# Designing a minibinder for a putative phage head-tail adaptor

Target, a putative phage head-tail adaptor: MDTSRAPSFSVMGIIKKDNGIGGHIEKEEELFKIQGYLDLLTGDETNTNNAFIQESSHILISDYREDISNKNWIIDSKNNRYNIVLVDDPVSMHNHLEIYLKFIGEHNV

Starting binder, 65 residues: QEKLTEEEAERLKERARELLKDFPDNKIIRGYFNYLMEVVDSGKASKKETLRDFRRFVRLIERAQ

The two are predicted to dock like this:
């Protein structure tokens, strides 16, 4: 049962498929969707010694899960792409994720 | 370096509880709330870090309205 009205986001990844002749092709696919709250990072939040956070433009706060990493990227409902800079499970508590994002622009480009 | 005083910590926790009351079934907000309570109770984080986390919790509440 969905107990959250949080916005939904596509989590994208690269899938490697055999071409049948000893090589591979790569496809970009939606792996799954997550719910979360997307927000701009402020100067206060990026003024840290953490270089990954300094490079980030946005943060996505979501429920905890193990299958999102910086190899993935995010597409929002307006078809904007964000690259994942860092996936943080604060204090390793498994309560929520803080996903630091870099805004790239419209996905079709 | 600087830590929250016990009084400051209790005021922050009470305020967070007040904000949570309107979102009893929101798993994302409740998860962040639980994290915030543990950070405050542990006493390990600086005042600056804790207040930044609290401000983020407030913005999360605003987004969920």
């Amino acid at each position: 049962m969905d107990t959250s009205r949080a916005p939904s986001f596509s989590v994208m990844g690269i899938i490697k498929k055999d071409n049948g002749i000893g090589g591979h092709i790569e496809k970009e696919e939606e792996l799954f969707k997550i719910q979360g709250y997307l927000d701009l990072l402020t100067g206060d939040e990026t003024n840290t010694n953490n270089a990954f956070i300094q490079e980030s433009s946005h943060i996505l706060i979501s429920d905890y899960r193990e299958d999102i990493s910086n190899k993935n990227w995010i597409i929002d409902s307006k078809n904007n792409r964000y690259n994942i800079v860092l996936v943080d499970d604060p204090v390793s508590m498994h309560n929520h994720l803080e996903i630091y994002l870099k805004f790239i622009g419209e996905h079709n480009v | 370096q600087e830590k929250l005083t016990e009084e400051e910590a209790e005021r922050l926790k009470e305020r967070a509880r007040e904000l949570l009351k309107d979102f009893p079934d929101n798993k994302i907000i409740r998860g962040y709330f639980n994290y915030l309570m543990e950070v405050v109770d542990s006493g390990k984080a600086s005042k600056k870090e804790t207040l930044r986390d609290f401000r983020r919790f407030v913005r999360l509440i605003e987004r969920a309205q």

The site on the target spans a strand surface that includes Y37, I59, I61 and H96, with acidic D39, D63 and E98 among them and E45 on a helix. Loops near the target's N-terminus and around P90 to N95 complete it. The binder faces this surface with helices 2 and 3 and the loop leading into helix 2.

All structures and binding effects here come from computation, and none has been measured. Each variant makes one change to the binder and is compared with the reference, the best design up to that point.

## R56Y

What happens when tyrosine replaces arginine in helix 3?

Result: Predicted binding is far weaker. Binder R56 forms salt bridges with target E45 and E98 and lies against I59 and I61. Tyrosine has no positive charge to offer those glutamates, a likely cause, although the variant yields no reliable bound structure to inspect.

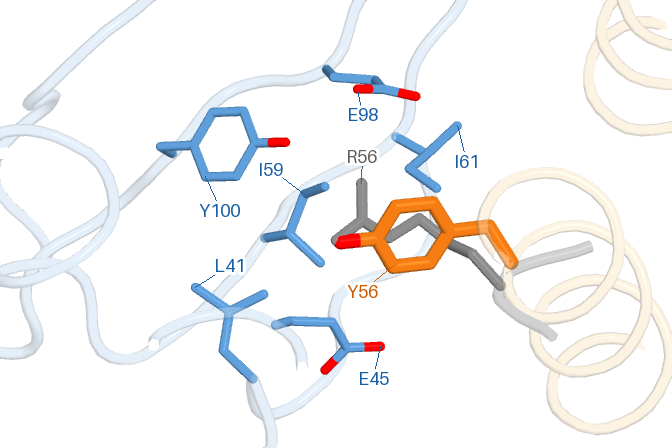
R56Y near target E45, I59, I61 and E98, with the old side chain gray, the new one orange and target residues blue. Only one of the repeated predictions is pictured each time, with dashes for its possible hydrogen bonds; some don't hold up in repeat predictions, and the text doesn't count them.

## D25G

How does the loop respond to losing its aspartate side chain?

Result: Predicted binding is essentially unchanged. Binder D25 hydrogen-bonds to target T3 through its backbone, while glycine only grazes D2 and T3. That bond appears to contribute little.

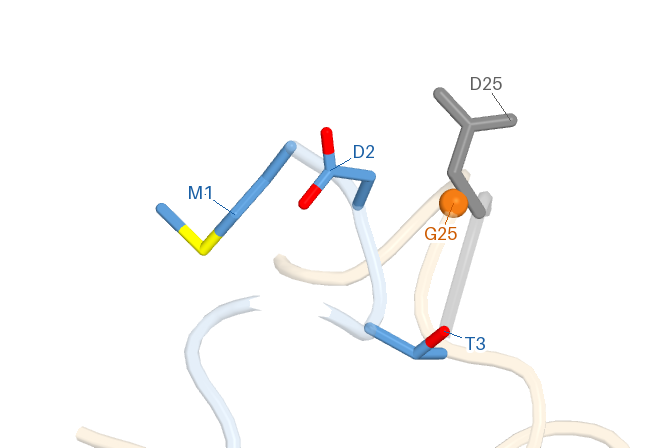
D25G beside target M1, D2 and T3.

## R56S

What does a small, polar serine do at position 56?

Result: The predicted effect is strongly negative, and no dependable pose emerges. Serine is uncharged and too short to reach across target E45, E98, I59 and I61 as arginine does. Tyrosine's bulk alone therefore seems unlikely to explain the earlier loss.

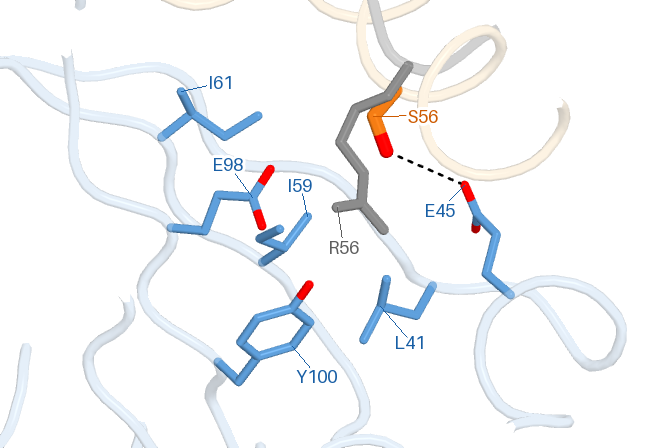
R56S with target E45, I59, I61 and E98.

## L60Y

How does an aromatic ring fare in place of this helix 3 leucine?

Result: It is predicted to impair binding severely. Binder L60 nestles against target Y37 and I61. A larger, polar-tipped ring may not fit that hydrophobic spot, but the variant's placement is too uncertain to confirm this.

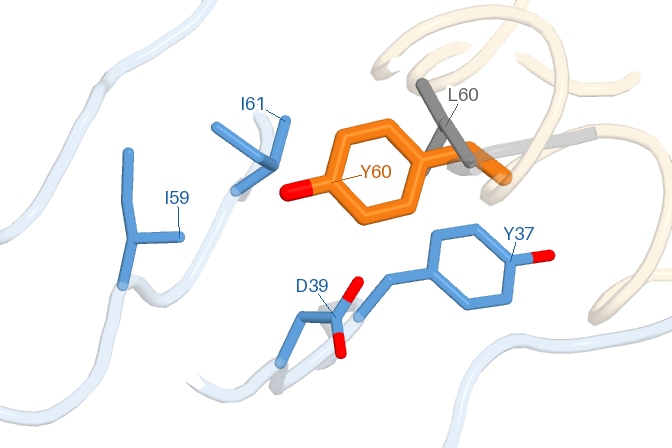
L60Y with target Y37, D39, I59 and I61.

## D25Y

What follows from putting tyrosine at loop position 25?

Result: The variant is predicted to bind about as well as the reference. The backbone bond to target T3 gives way to glancing contact with T3 and S4. With both glycine and tyrosine tolerated, side-chain size seems unimportant here.

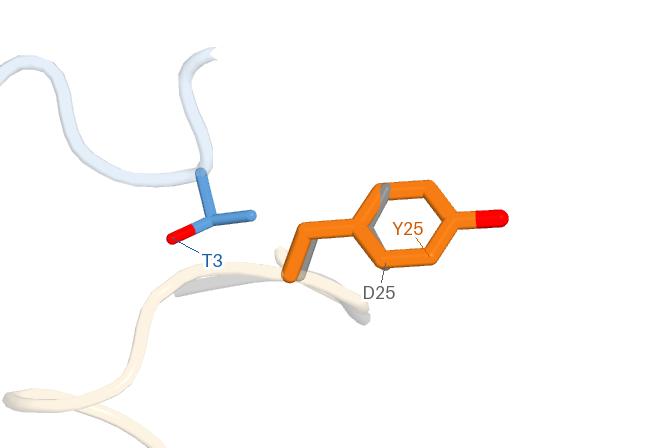
D25Y next to target T3.

## R55M

What does exchanging arginine for methionine at position 55 in helix 3 do?

Result: It is predicted to diminish binding. Binder R55 only skims target D44, and methionine finds no lasting partner. Elsewhere, binder R56 loses target I59 while binder R63 settles against target D39. The direct contacts explain little; weaker attraction to an acidic surface is one possibility.

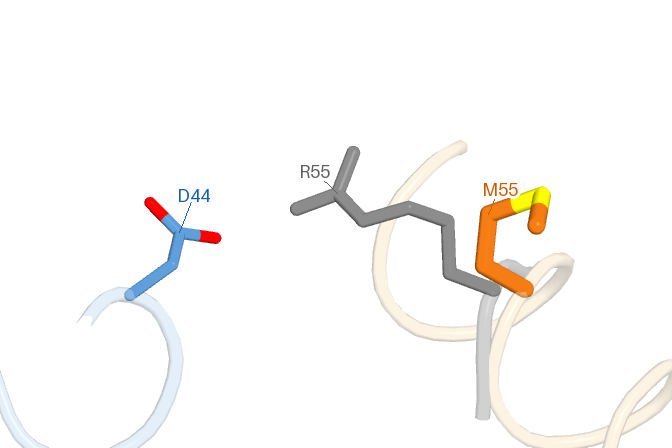
R55M near target D44.

## I28Y

What if tyrosine replaces isoleucine early in helix 2?

Result: The variant is predicted to bind worse. Binder I28 touches target Q35, Y37, I61, S62 and D63; tyrosine gains A6 but leaves I61 and S62. Binder R56 and L60 also lose I61, and binder N26 loses its bond to Y37. The ring appears to disturb central packing, outweighing new hydrogen bonds to target N95 and E98.

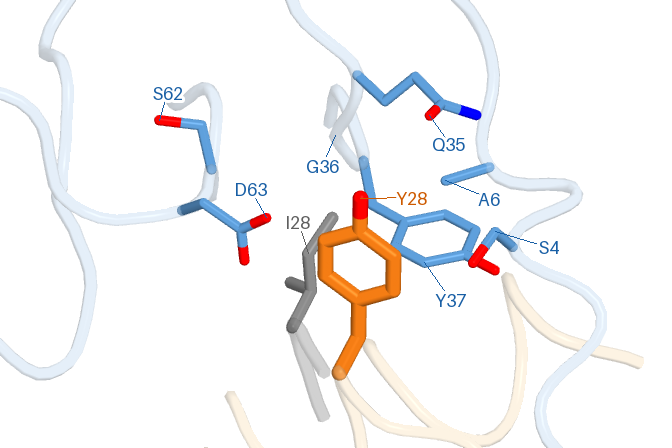
I28Y among target A6, Q35, Y37, S62 and D63.

## R59E

How does reversing the charge at position 59 in helix 3 play out?

Result: Predicted binding is weaker. Binder R59 forms a salt bridge with target D39, whereas glutamate sets a negative charge beside that aspartate. Repulsion is the likely cost.

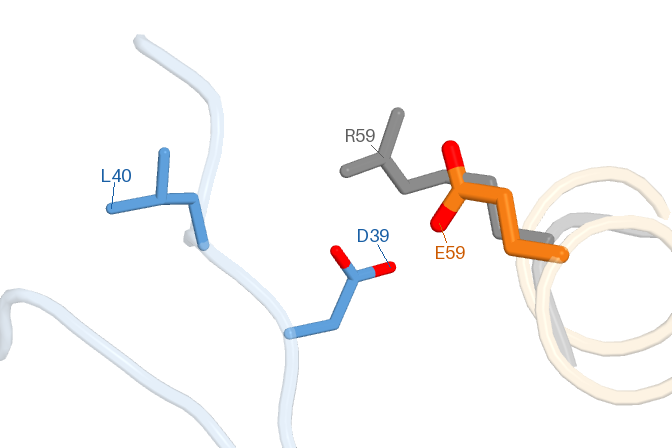
R59E beside target D39 and L40.

## G31N

What comes of giving this helix 2 glycine an asparagine side chain?

Result: The change is predicted to improve binding, and the variant becomes the reference. Binder G31 merely brushes target N95 and H96, but asparagine's amide hydrogen-bonds to target D63. This polar link apparently outweighs binder I28's lost packing against target I61, S62 and D63.

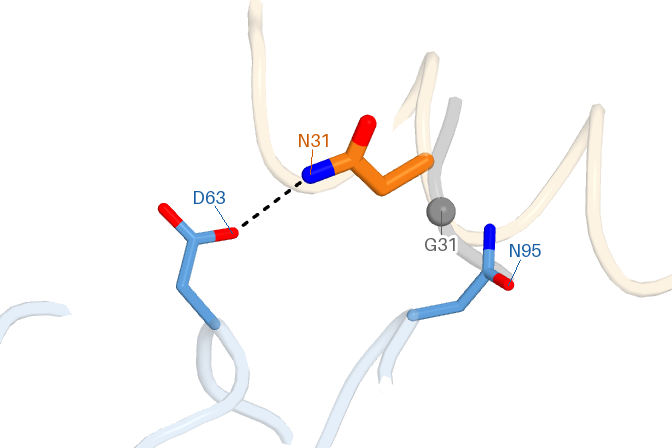
G31N with target D63 and N95.

## N26D

What happens when the loop's asparagine becomes its acidic counterpart?

Result: It is predicted to boost binding greatly, and joins G31N in the reference. Binder N26 hydrogen-bonds to target Y37. Aspartate keeps that bond and adds others to target S4 and the R5 backbone. Binder P24, K27 and I28 also gain contacts with target R5, T3 and S4, respectively. The carboxylate, a good hydrogen-bond acceptor, seems to anchor the target's N-terminal loop.

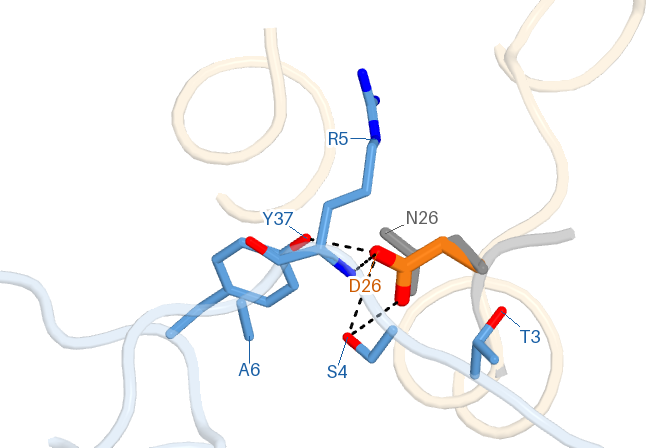
N26D with target T3, S4, R5 and Y37.

## D26V

How does a nonpolar valine behave at the same position?

Result: The predicted effect is sharply negative. Valine's side chain cannot make aspartate's hydrogen bonds and scarcely meets target R5 and Y37. The recently gained contacts of binder P24, K27 and I28 vanish too, suggesting that they depend on D26.

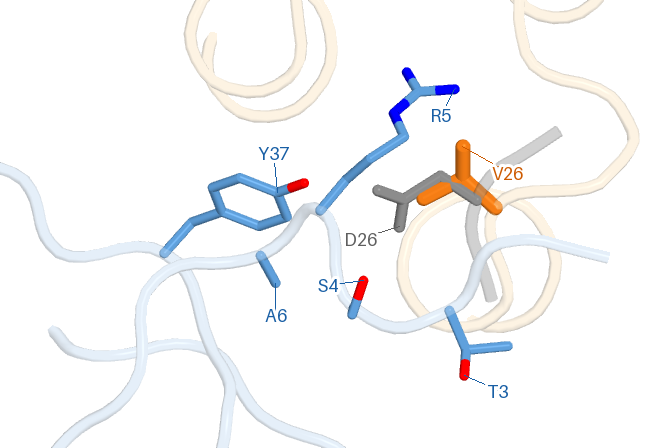
D26V near target S4, R5 and Y37.

## R63L

What does leucine do in place of arginine near the end of helix 3?

Result: Predicted binding is stronger, so R63L is carried forward with G31N and N26D. In the reference, binder R63 hydrogen-bonds to the backbone of target L38 and rests against D39. Leucine gives up the bond but packs against both Y37 and D39. Covering the target's aromatic ring is plausibly worth more.

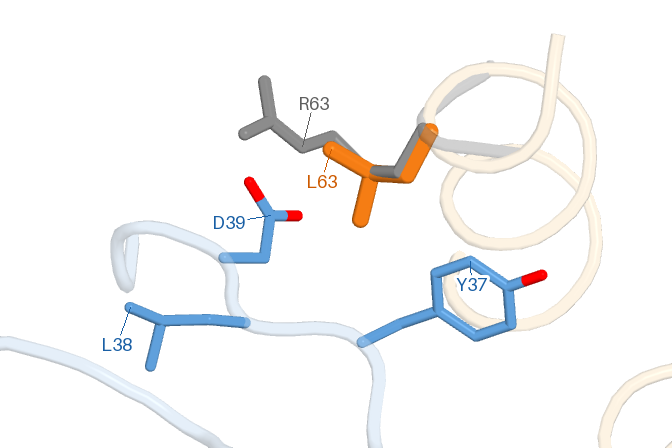
R63L beside target Y37, L38 and D39.

## D26H

What about histidine at loop position 26?

Result: The variant is predicted to bind much worse. Histidine hydrogen-bonds to target Y37 and leans on R5, but lacks aspartate's bonds to S4 and the R5 backbone. Binder K27 and I28 lose their hold on target D2, T3 and S4. Polarity alone seems insufficient here.

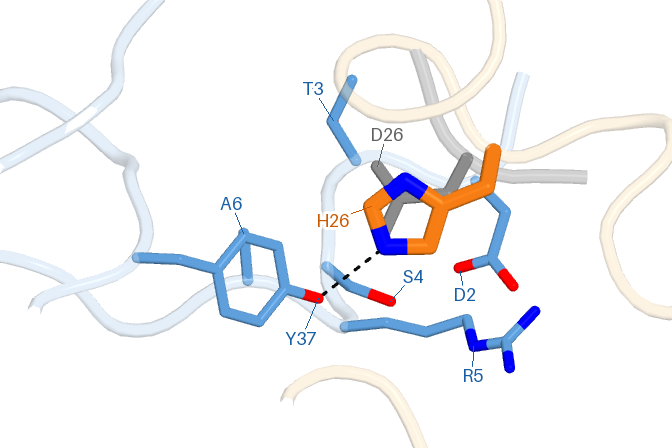
D26H with target T3, S4, R5 and Y37.

## E38Q

What is the effect of neutralizing this helix 2 glutamate?

Result: The predicted effect is neutral, and the reference stays. Binder E38 and the similarly shaped glutamine both lie against target M93, a contact that needs no charge. A salt bridge gained between binder R56 and target E98 brings no evident benefit.

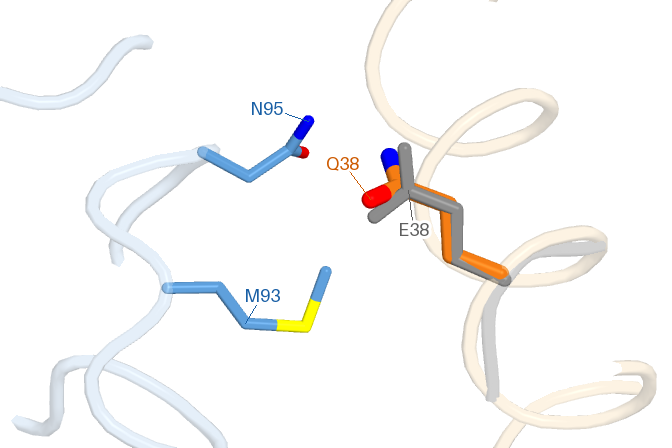
E38Q near target M93 and N95.

## R30T

What happens when threonine replaces arginine at position 30 in helix 2?

Result: Predicted binding holds steady. Binder R30 pairs with target D2, while the shorter threonine has no persistent partner. That salt bridge may be worth little, or new packing of binder F23 against target R5 may compensate.

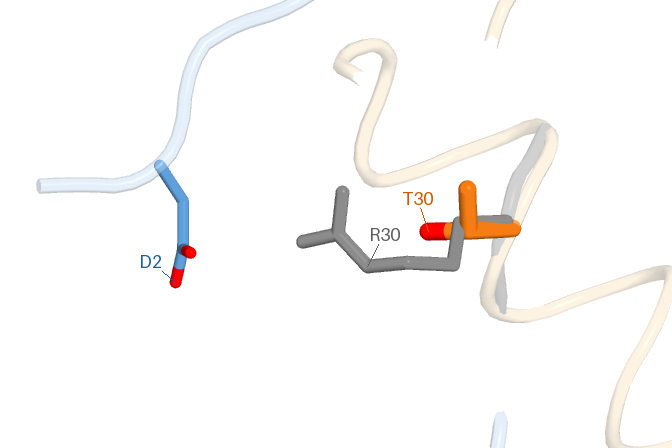
R30T near target D2.

## R59N

How does a neutral amide fare at position 59?

Result: The change is predicted to leave binding much the same. A hydrogen bond to target D39 replaces the salt bridge. Taken with R59E, this suggests that a compatible polar partner suffices, even without a positive charge.

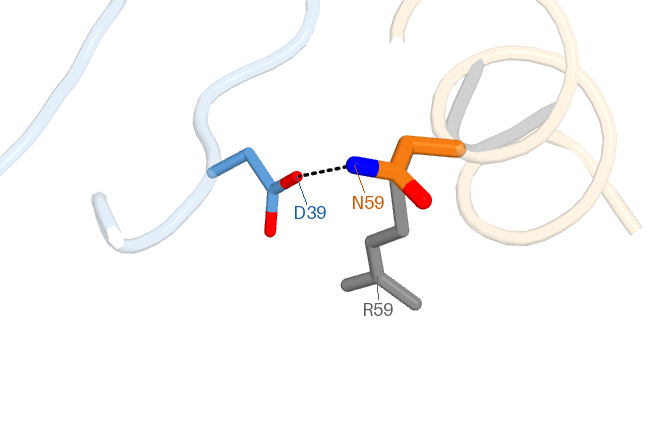
R59N beside target D39.

## K27G

What follows from removing the lysine side chain at the start of helix 2?

Result: Predicted binding is about level with the reference. Binder K27's salt bridge to target D63 and its packing against D2 disappear, but the backbone bond to T3 survives. Binder N31 gains hydrogen bonds to target N95, which may offset the loss.

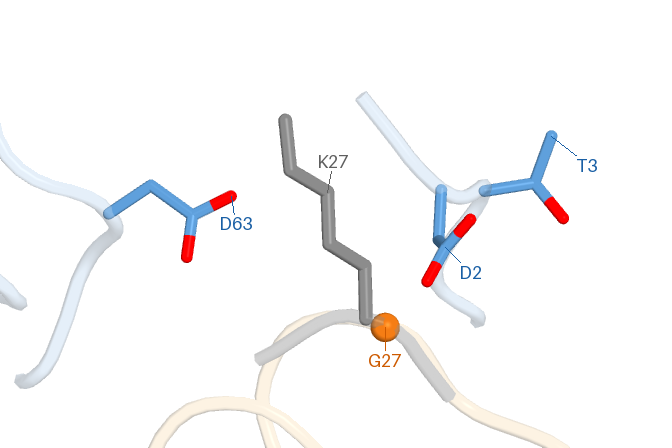
K27G with target D2, T3 and D63.

## R56K

How does lysine compare with arginine at position 56?

Result: The variant is predicted to bind comparably. In the reference, binder R56 pairs with target E45 and lies on I59 and I61. Lysine instead pairs with E98, which binder R52 releases, and hydrogen-bonds to target Y100. Alongside tyrosine and serine, this points to a need for a long, positive side chain, with some freedom in its partner.

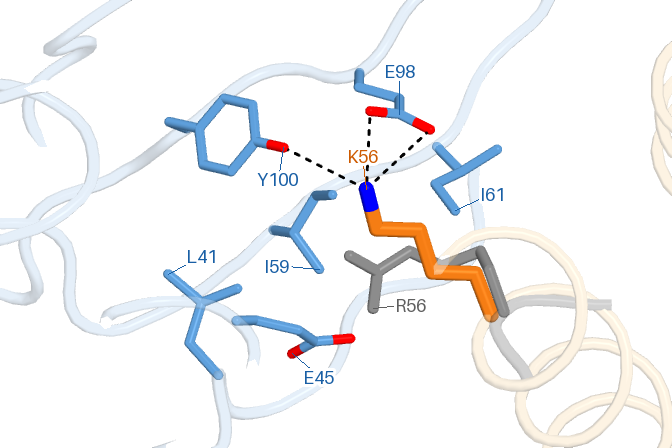
R56K among target E45, I59, I61, E98 and Y100.

## Y35V

What does trimming this helix 2 tyrosine to valine do?

Result: Predicted binding shows no clear shift. Valine keeps binder Y35's contacts with target P90, M93, N95 and H96, losing V91. Binder I28 regains packing around target I61, while binder K27 and N31 lose polar links to target D63. These shifts may cancel.

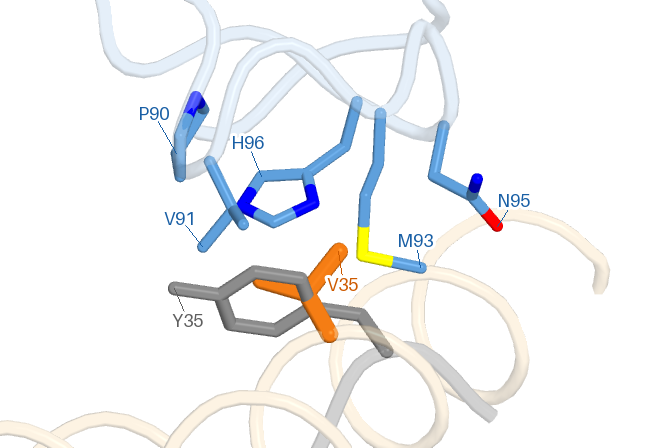
Y35V with target P90, V91, M93, N95 and H96.

## The final design

The best design combines G31N, N26D and R63L. Its modelled interface is confident, and it is predicted to bind far better than the start.

Final binder: QEKLTEEEAERLKERARELLKDFPDDKIIRNYFNYLMEVVDSGKASKKETLRDFRRFVRLIELAQ

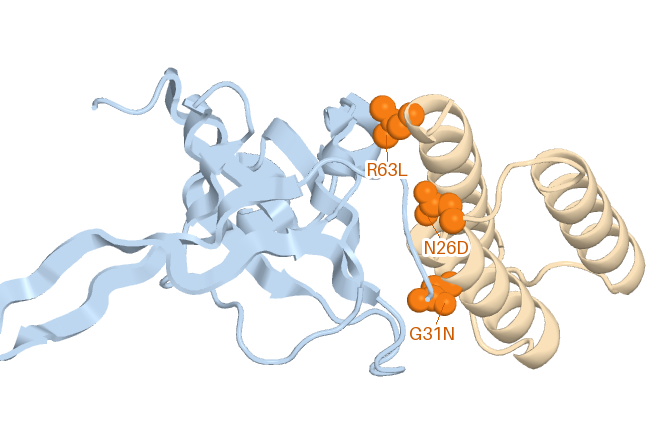
The final complex, with the target pale blue, the binder pale orange and side chains that differ from the start as orange spheres.

## What this target wants from a binder

The predictions favor aspartate at binder position 26, where it links target S4, R5 and Y37; asparagine is predicted to bind much worse, as are valine and histidine. They also favor asparagine over glycine at binder position 31, facing target D63.

Around target Y37, the predicted preference is for aliphatic side chains: binder I28, L60 and L63. Tyrosine is best avoided at 28 and 60.

Toward target E45 and E98, the predictions favor arginine or lysine at binder position 56, with heavy penalties for serine or tyrosine. Binder position 59 accepts arginine or asparagine opposite target D39, but disfavors glutamate, and arginine is preferred to methionine at 55. Binder positions 25, 27, 30, 35 and 38 tolerate the individual changes tried, so the predictions leave the most freedom there.